# Designing a minibinder against YjcQ

The starting design is a 72-residue helical minibinder, modelled against the C-terminal stretch of the YjcQ protein from Oscillospiraceae. None of these binders has been made or assayed; structures and outcomes alike are computed.

Target sequence: MAKDDYFVLVYKLLRYLYRCLKENLPVSWEIIAPNTKDFPIGREYFTYLLSHLLADGYIEGIAEVRTIGGPVQFKETGGLAITPKGIAYLEENSIMKQVGEFLGPAGEIAHVVISKII

Starting design: GEVLERYRRMSREERRKIIMILSPIVRSGMSDEEARRELREFLRRELGSASEEAVEGLLEVVREARREIAAQ

The interface is mostly hydrophobic. The binder's second helix lays Ile18, Ile21 and Leu22 along the target's Ala110, Val113, Ile114 and Ile117, while its other helices gather around the same stretch, out to the terminal Ile118. Every swap is in the binder, and each design is compared with the current lead, initially the starting design.

## Around the target's Ile117

The first design puts alanine in place of Tyr7, aspartate in place of Glu46 and phenylalanine in place of Leu58. Tyr7 grazes the target's Ile117, Glu46 rests on its Ala110, and Leu58 lies against its Ile117 and Ile118. Here the swaps lower predicted binding. No reliable pose emerges, so reasons are inferences; a rigid ring may fit poorly beside the isoleucines.

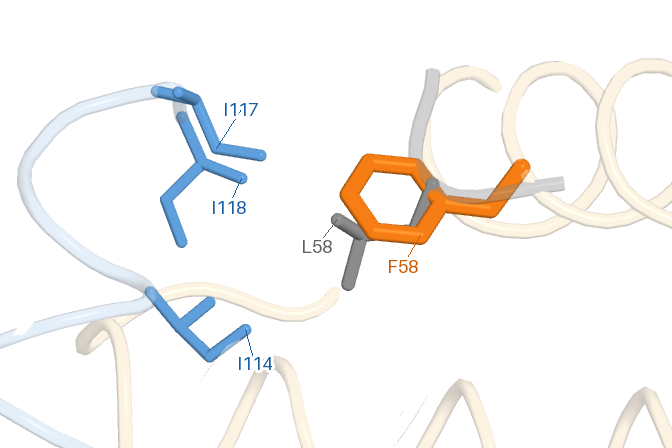
Phenylalanine in place of Leu58, overlaid on the lead's pose near target Ile114, Ile117 and Ile118, with the old side chain gray, the new one orange and target residues blue. Here and below, any dashes link polar atoms that lie close in one sampled model; only those that persist from model to model count as bonds in the text.

Next come threonine in place of Tyr7, lysine in place of Met10 and lysine in place of Gly48. Tyr7 brushes target Ile117, Met10 nestles against target Lys116 and Ile117, and Gly48 has no lasting partner. According to the prediction, this variant binds worse than the current lead. Its placement is uncertain, but lysine at 10 could be repelled by the target's Lys116.

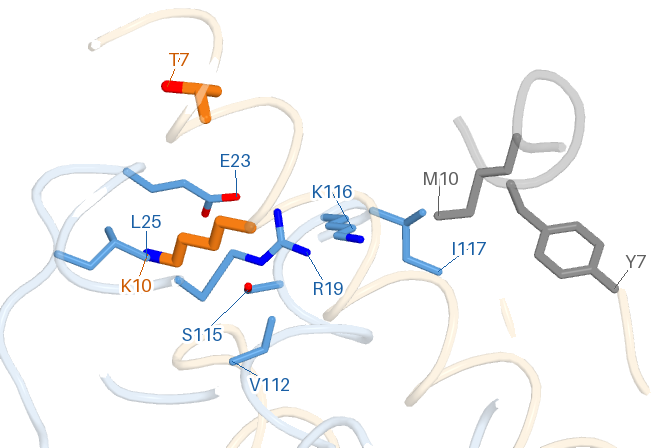
Lysine in place of Met10 and threonine in place of Tyr7, overlaid near target Val112, Lys116 and Ile117.

Another design has glutamate in place of Arg45, which holds no steady target contact, and glycine in place of Val61, which just reaches target Ile117. Carrying these, it is probably a weaker binder than the current lead. The contacts do not explain this, though glycine may loosen the binder's fourth helix.

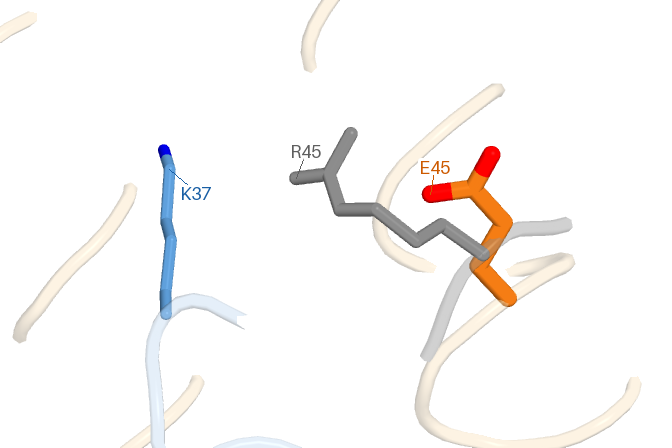
Glutamate in place of Arg45, overlaid near target Lys37.

## From Ala110 to the target's tail

Lysine in place of Leu22 comes with tyrosine in place of Glu46. The old residues lean on target Ile114 and Ala110, respectively. Here the pair reduces computed binding. The complex cannot be modelled with confidence; a charge against isoleucine, or a bulky ring beside alanine, could be responsible.

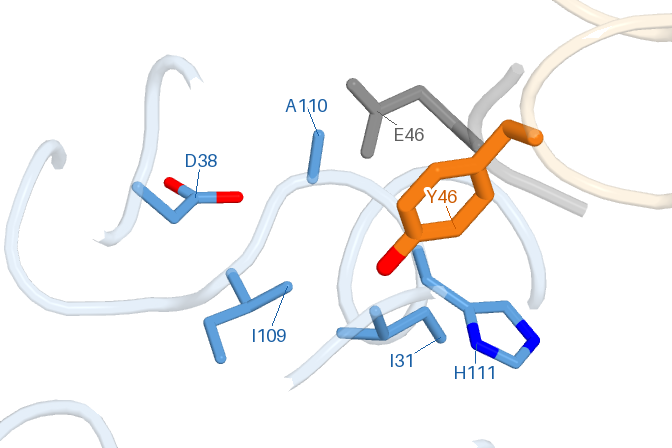
Tyrosine in place of Glu46, overlaid near target Asp38, Ala110 and His111.

The following design takes aspartate in place of Val3, glutamate in place of Met10 and methionine in place of Glu46. Val3 covers target Ile117 and Ile118, Met10 meets target Lys116 and Ile117, and Glu46 meets target Ala110. The prediction has this variant binding less well than the current lead, with no dependable pose. Glutamate might pair with the target's Lys116, but both new acids would probably be costly to bury against isoleucines.

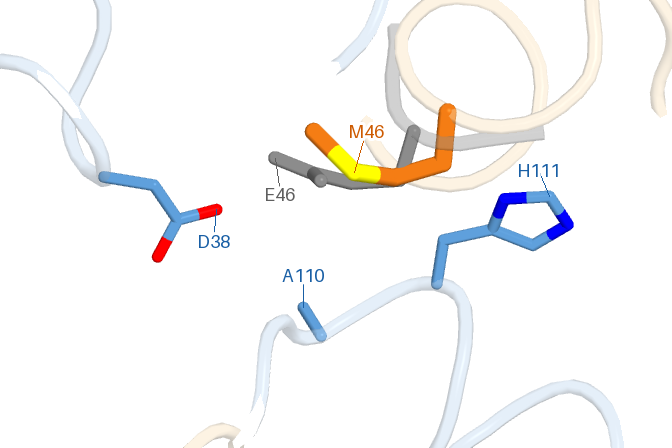
Methionine in place of Glu46, overlaid near target Asp38, Ala110 and His111.

Now leucine goes in place of Tyr7 and aspartate in place of Val61, both old residues only skimming target Ile117. With these swaps, the binder probably holds the target more weakly than the current lead does. Such light contacts explain little; aspartate may disturb the binder's own packing.

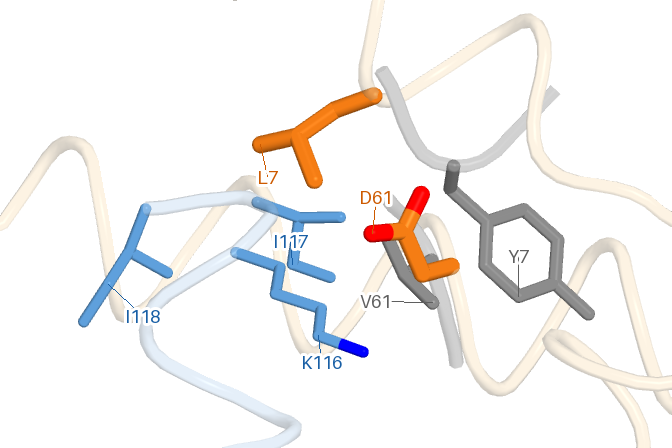
Leucine in place of Tyr7 and aspartate in place of Val61, overlaid near target Lys116, Ile117 and Ile118.

## The rim of the hydrophobic patch

Tyrosine in place of Met10 is paired with asparagine in place of Lys17. Met10 lies on target Lys116 and Ile117, and Lys17 on target Pro105. Here predicted binding falls, and the binder's position is unresolved. Tyrosine may lack methionine's adaptability, while asparagine is short and a poor helix former.

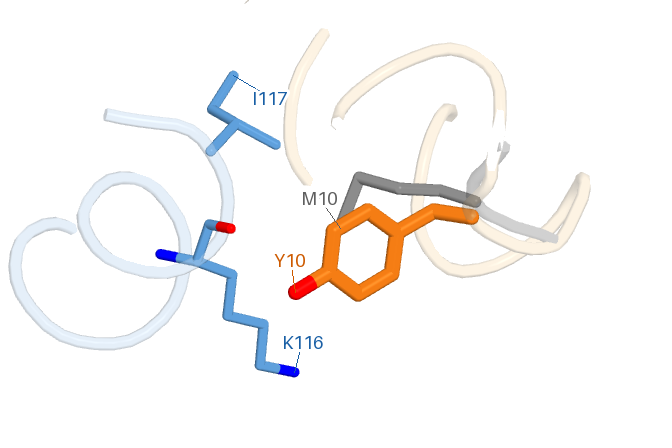
Tyrosine in place of Met10, overlaid near target Lys116 and Ile117.

The next design uses alanine in place of Arg6 and valine in place of Leu43. Arg6 lies along target Ile117 and hydrogen-bonds to the backbone of that residue and Ile118; Leu43 grazes target Ile114 and Ile118. According to the prediction, the variant binds worse than the current lead. No trustworthy pose results, perhaps because alanine cannot supply those hydrogen bonds.

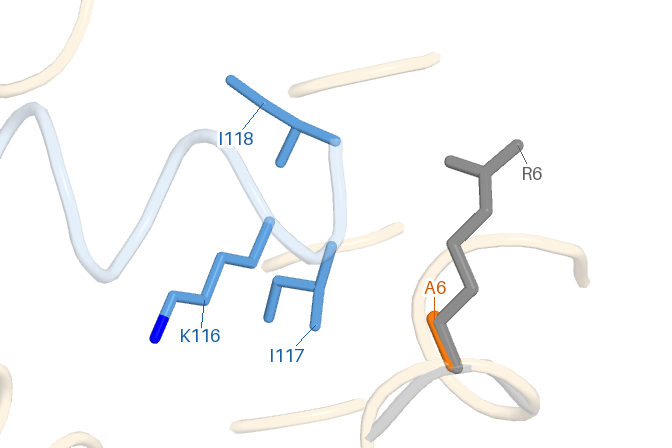
Alanine in place of Arg6, overlaid near target Lys116, Ile117 and Ile118.

Arginine in place of Glu46 arrives with glutamate in place of Leu58. Glu46 touches target Ala110, and Leu58 target Ile117 and Ile118. Carrying both, the design is probably a weaker binder than the current lead. It has no clear placement, and a carboxylate between isoleucines is a plausible cause.

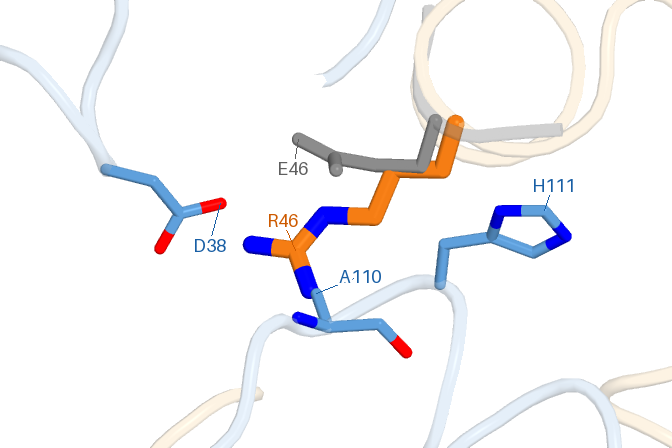
Arginine in place of Glu46, overlaid near target Asp38, Ala110 and His111.

Then come tryptophan in place of Lys17, isoleucine in place of Met20 and leucine in place of Phe42. Lys17 touches target Pro105, Met20 has no steady partner, and Phe42 covers target Ala110 and Ile114. Here the swaps raise predicted binding greatly, and this design becomes the current lead.

The pose shifts. Trp17 settles among the target's Tyr16, Arg19, Cys20, Leu25 and Val113, Ile20 lies against its Arg19 and Glu23, and Leu42 only grazes its Ile114. The binder's Glu13 and Arg16 also reach the target, while its Leu22 loses target Ile114 and its Leu47 loses target His111. The broad indole ring plausibly anchors the binder by bridging two target helices, although no swap is tested alone.

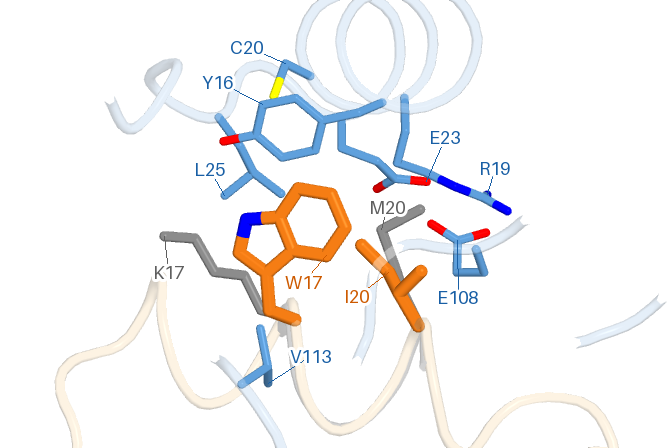
Tryptophan in place of Lys17 and isoleucine in place of Met20, with the old binder laid onto the new pose near target Tyr16, Arg19, Glu23, Leu25 and Val113.

On this lead, valine goes in place of Leu43 and tyrosine in place of Glu46. Leu43 now rests on target Ile118. Glu46 lies against target Ala110 and His111, near the like-charged Asp38, with backbone-mediated hydrogen bonds to target Lys37 and His111. According to the prediction, this variant binds far worse than the current lead, with no convincing pose. Valine may fall short of Ile118, or tyrosine may upset the hydrogen bonding.

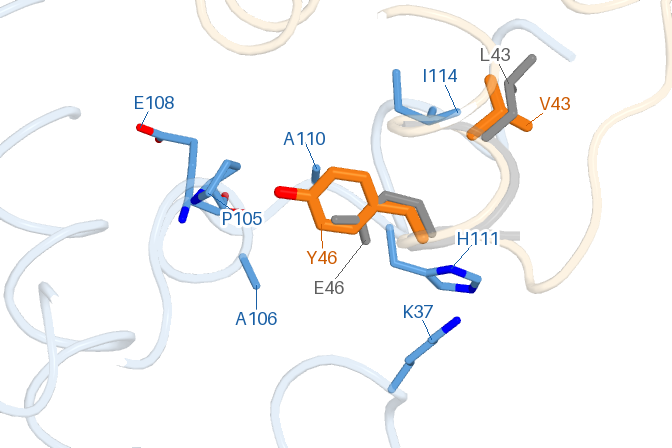
Tyrosine in place of Glu46 and valine in place of Leu43, overlaid near target Lys37, Ala110, His111 and Ile114.

## The binder's second helix and its neighbours

The next swaps are phenylalanine in place of Arg16, threonine in place of Ile21 and aspartate in place of Leu58. Arg16 forms a salt bridge and a hydrogen bond with target Glu23 and touches target Leu25. Ile21 covers target Ala110, Val113 and Ile114, and Leu58 meets target Ile118. So changed, the binder is probably much weaker than the current lead. Its pose is undetermined, but each swap looks mismatched: a ring facing an acid, and polar groups facing hydrocarbon.

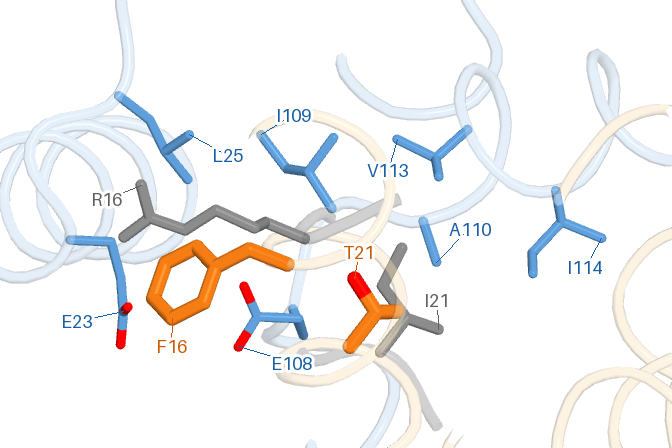
Threonine in place of Ile21 and phenylalanine in place of Arg16, overlaid near target Glu23, Leu25, Ala110, Val113 and Ile114.

Another design combines tryptophan in place of Tyr7, alanine in place of Trp17 and proline in place of Leu47. Tyr7 now rests on target Ile117, Trp17 fills the site around target Tyr16 and Val113, and Leu47 meets target Ile114, Ser115 and Ile118. Here predicted binding drops sharply, leaving no reliable pose. Alanine would leave the tryptophan's site empty, and proline may break the third helix.

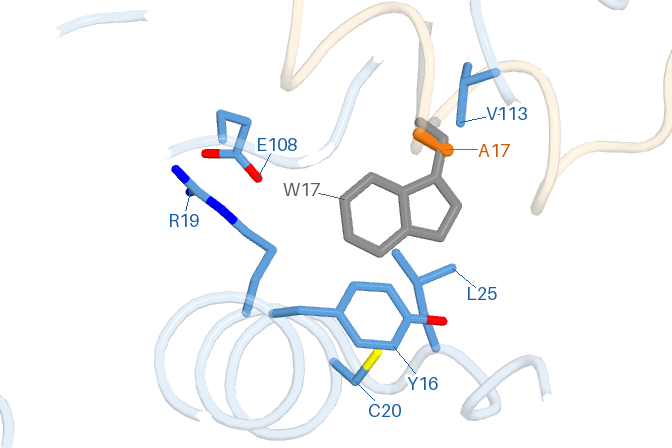
Alanine in place of Trp17, overlaid near target Tyr16, Arg19, Cys20, Leu25 and Val113.

Leucine in place of Ile18 accompanies methionine in place of Leu58. Ile18 lies on target Val113 and Ile117, and Leu58 on target Ile118. According to the prediction, this variant binds better than the current lead, which it replaces.

Met58 reaches both target Ile117 and Ile118, whereas Leu18 only skims target Val113, Ile114 and Ile117. The binder's Met10 gains target Val113, and its Glu14 lies against target Lys116, though near the like-charged Glu30. The binder's Arg16 loses its salt bridge, Tyr7 slips off target Ile117, and Trp17 off target Cys20. A flexible, nonpolar chain may suit position 58 better than a ring or an acid, but the two swaps share the credit.

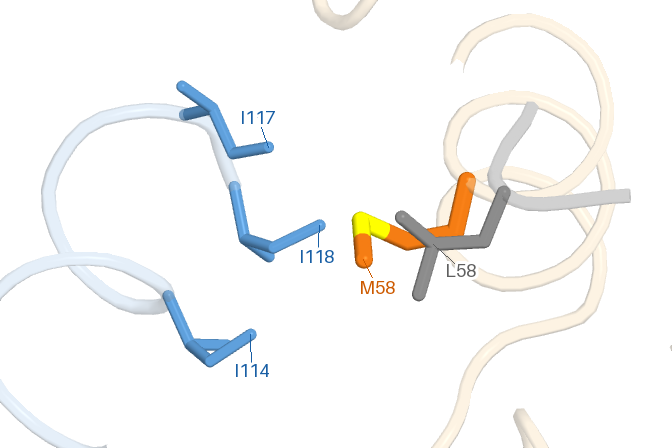
Methionine in place of Leu58, beside target Ile114, Ile117 and Ile118.

Methionine in place of Glu13 comes with lysine in place of Arg16. Glu13 rests on target Leu25 and Pro26; Arg16 touches target Leu25 and hydrogen-bonds to the backbone of target Glu23 and Asn24. Carrying these, the design is probably a far weaker binder than the current lead. No pose is well defined. Lysine keeps the charge, but may not bridge backbone carbonyls as arginine's forked tip can.

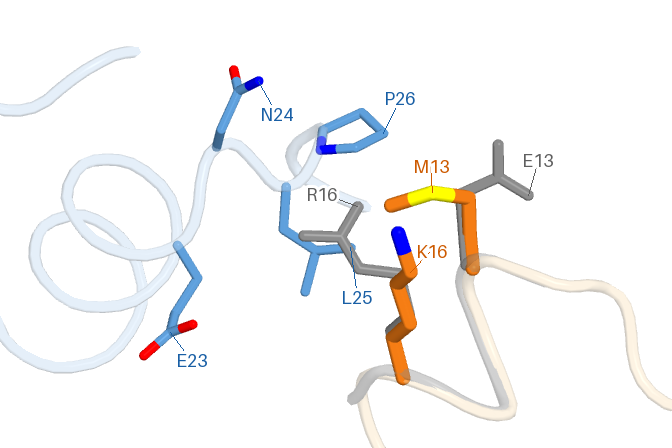
Methionine in place of Glu13 and lysine in place of Arg16, overlaid near target Glu23, Asn24, Leu25 and Pro26.

Leucine goes in place of Arg6 and also in place of Met58. Both old residues lie against target Ile117 and Ile118 or, in Arg6's case, bind their backbone. Here computed binding falls steeply, and the placement is uncertain. Since earlier leads accommodate Leu58, losing the arginine's hydrogen bonds seems the likelier cause.

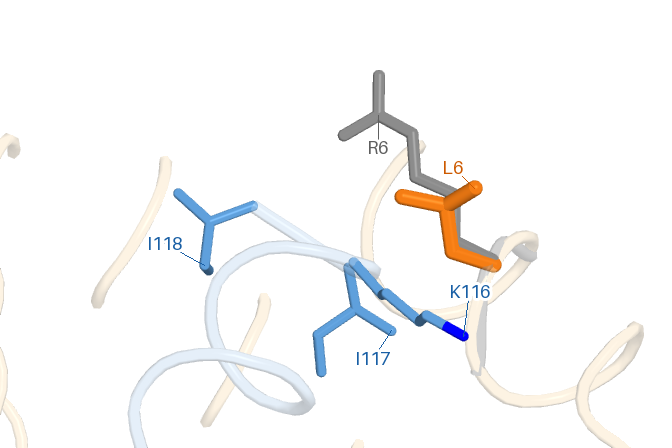
Leucine in place of Arg6, overlaid near target Lys116, Ile117 and Ile118.

## What this target wants

The best design carries Trp17, Leu18, Ile20, Leu42 and Met58. It is predicted to bind far better than the start, through a confidently modelled interface.

Final design: GEVLERYRRMSREERRWLIIILSPIVRSGMSDEEARRELRELLRRELGSASEEAVEGMLEVVREARREIAAQ

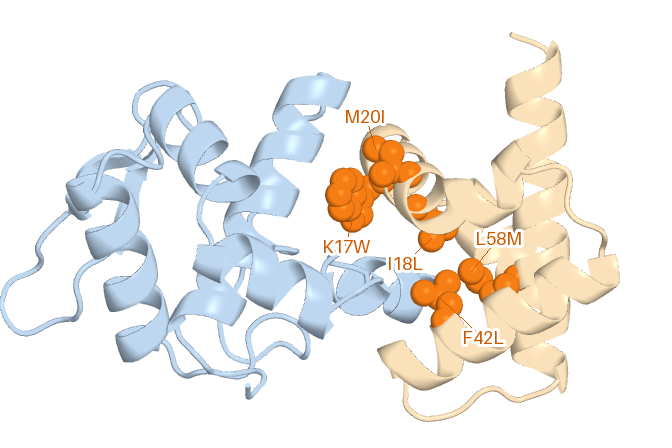
The final complex, with the target pale blue, the binder pale orange and side chains that differ from the start as orange spheres.

The predictions favor nonpolar cover for the target's stretch from Ala110 to Ile118, supplied by the binder's Val3, Met10, Ile21, Leu42, Leu43, Leu47, Ala54 and Met58. They also favor a large aromatic at binder position 17, reaching target Tyr16, Arg19, Leu25 and Val113, with Ile20 alongside. In the final model, Trp17 also hydrogen-bonds to the backbone of target Ile109.

At the edges, the favored binder keeps Arg6 and Arg16 to grip the target's backbone, Glu14 to pair with its Lys116, and Glu46 beside its His111. Because swaps always come in groups, these preferences remain inferences. The predictions argue against charges facing the target's isoleucines, shrinking the tryptophan, replacing either arginine, and putting glycine or proline within the binder's helices.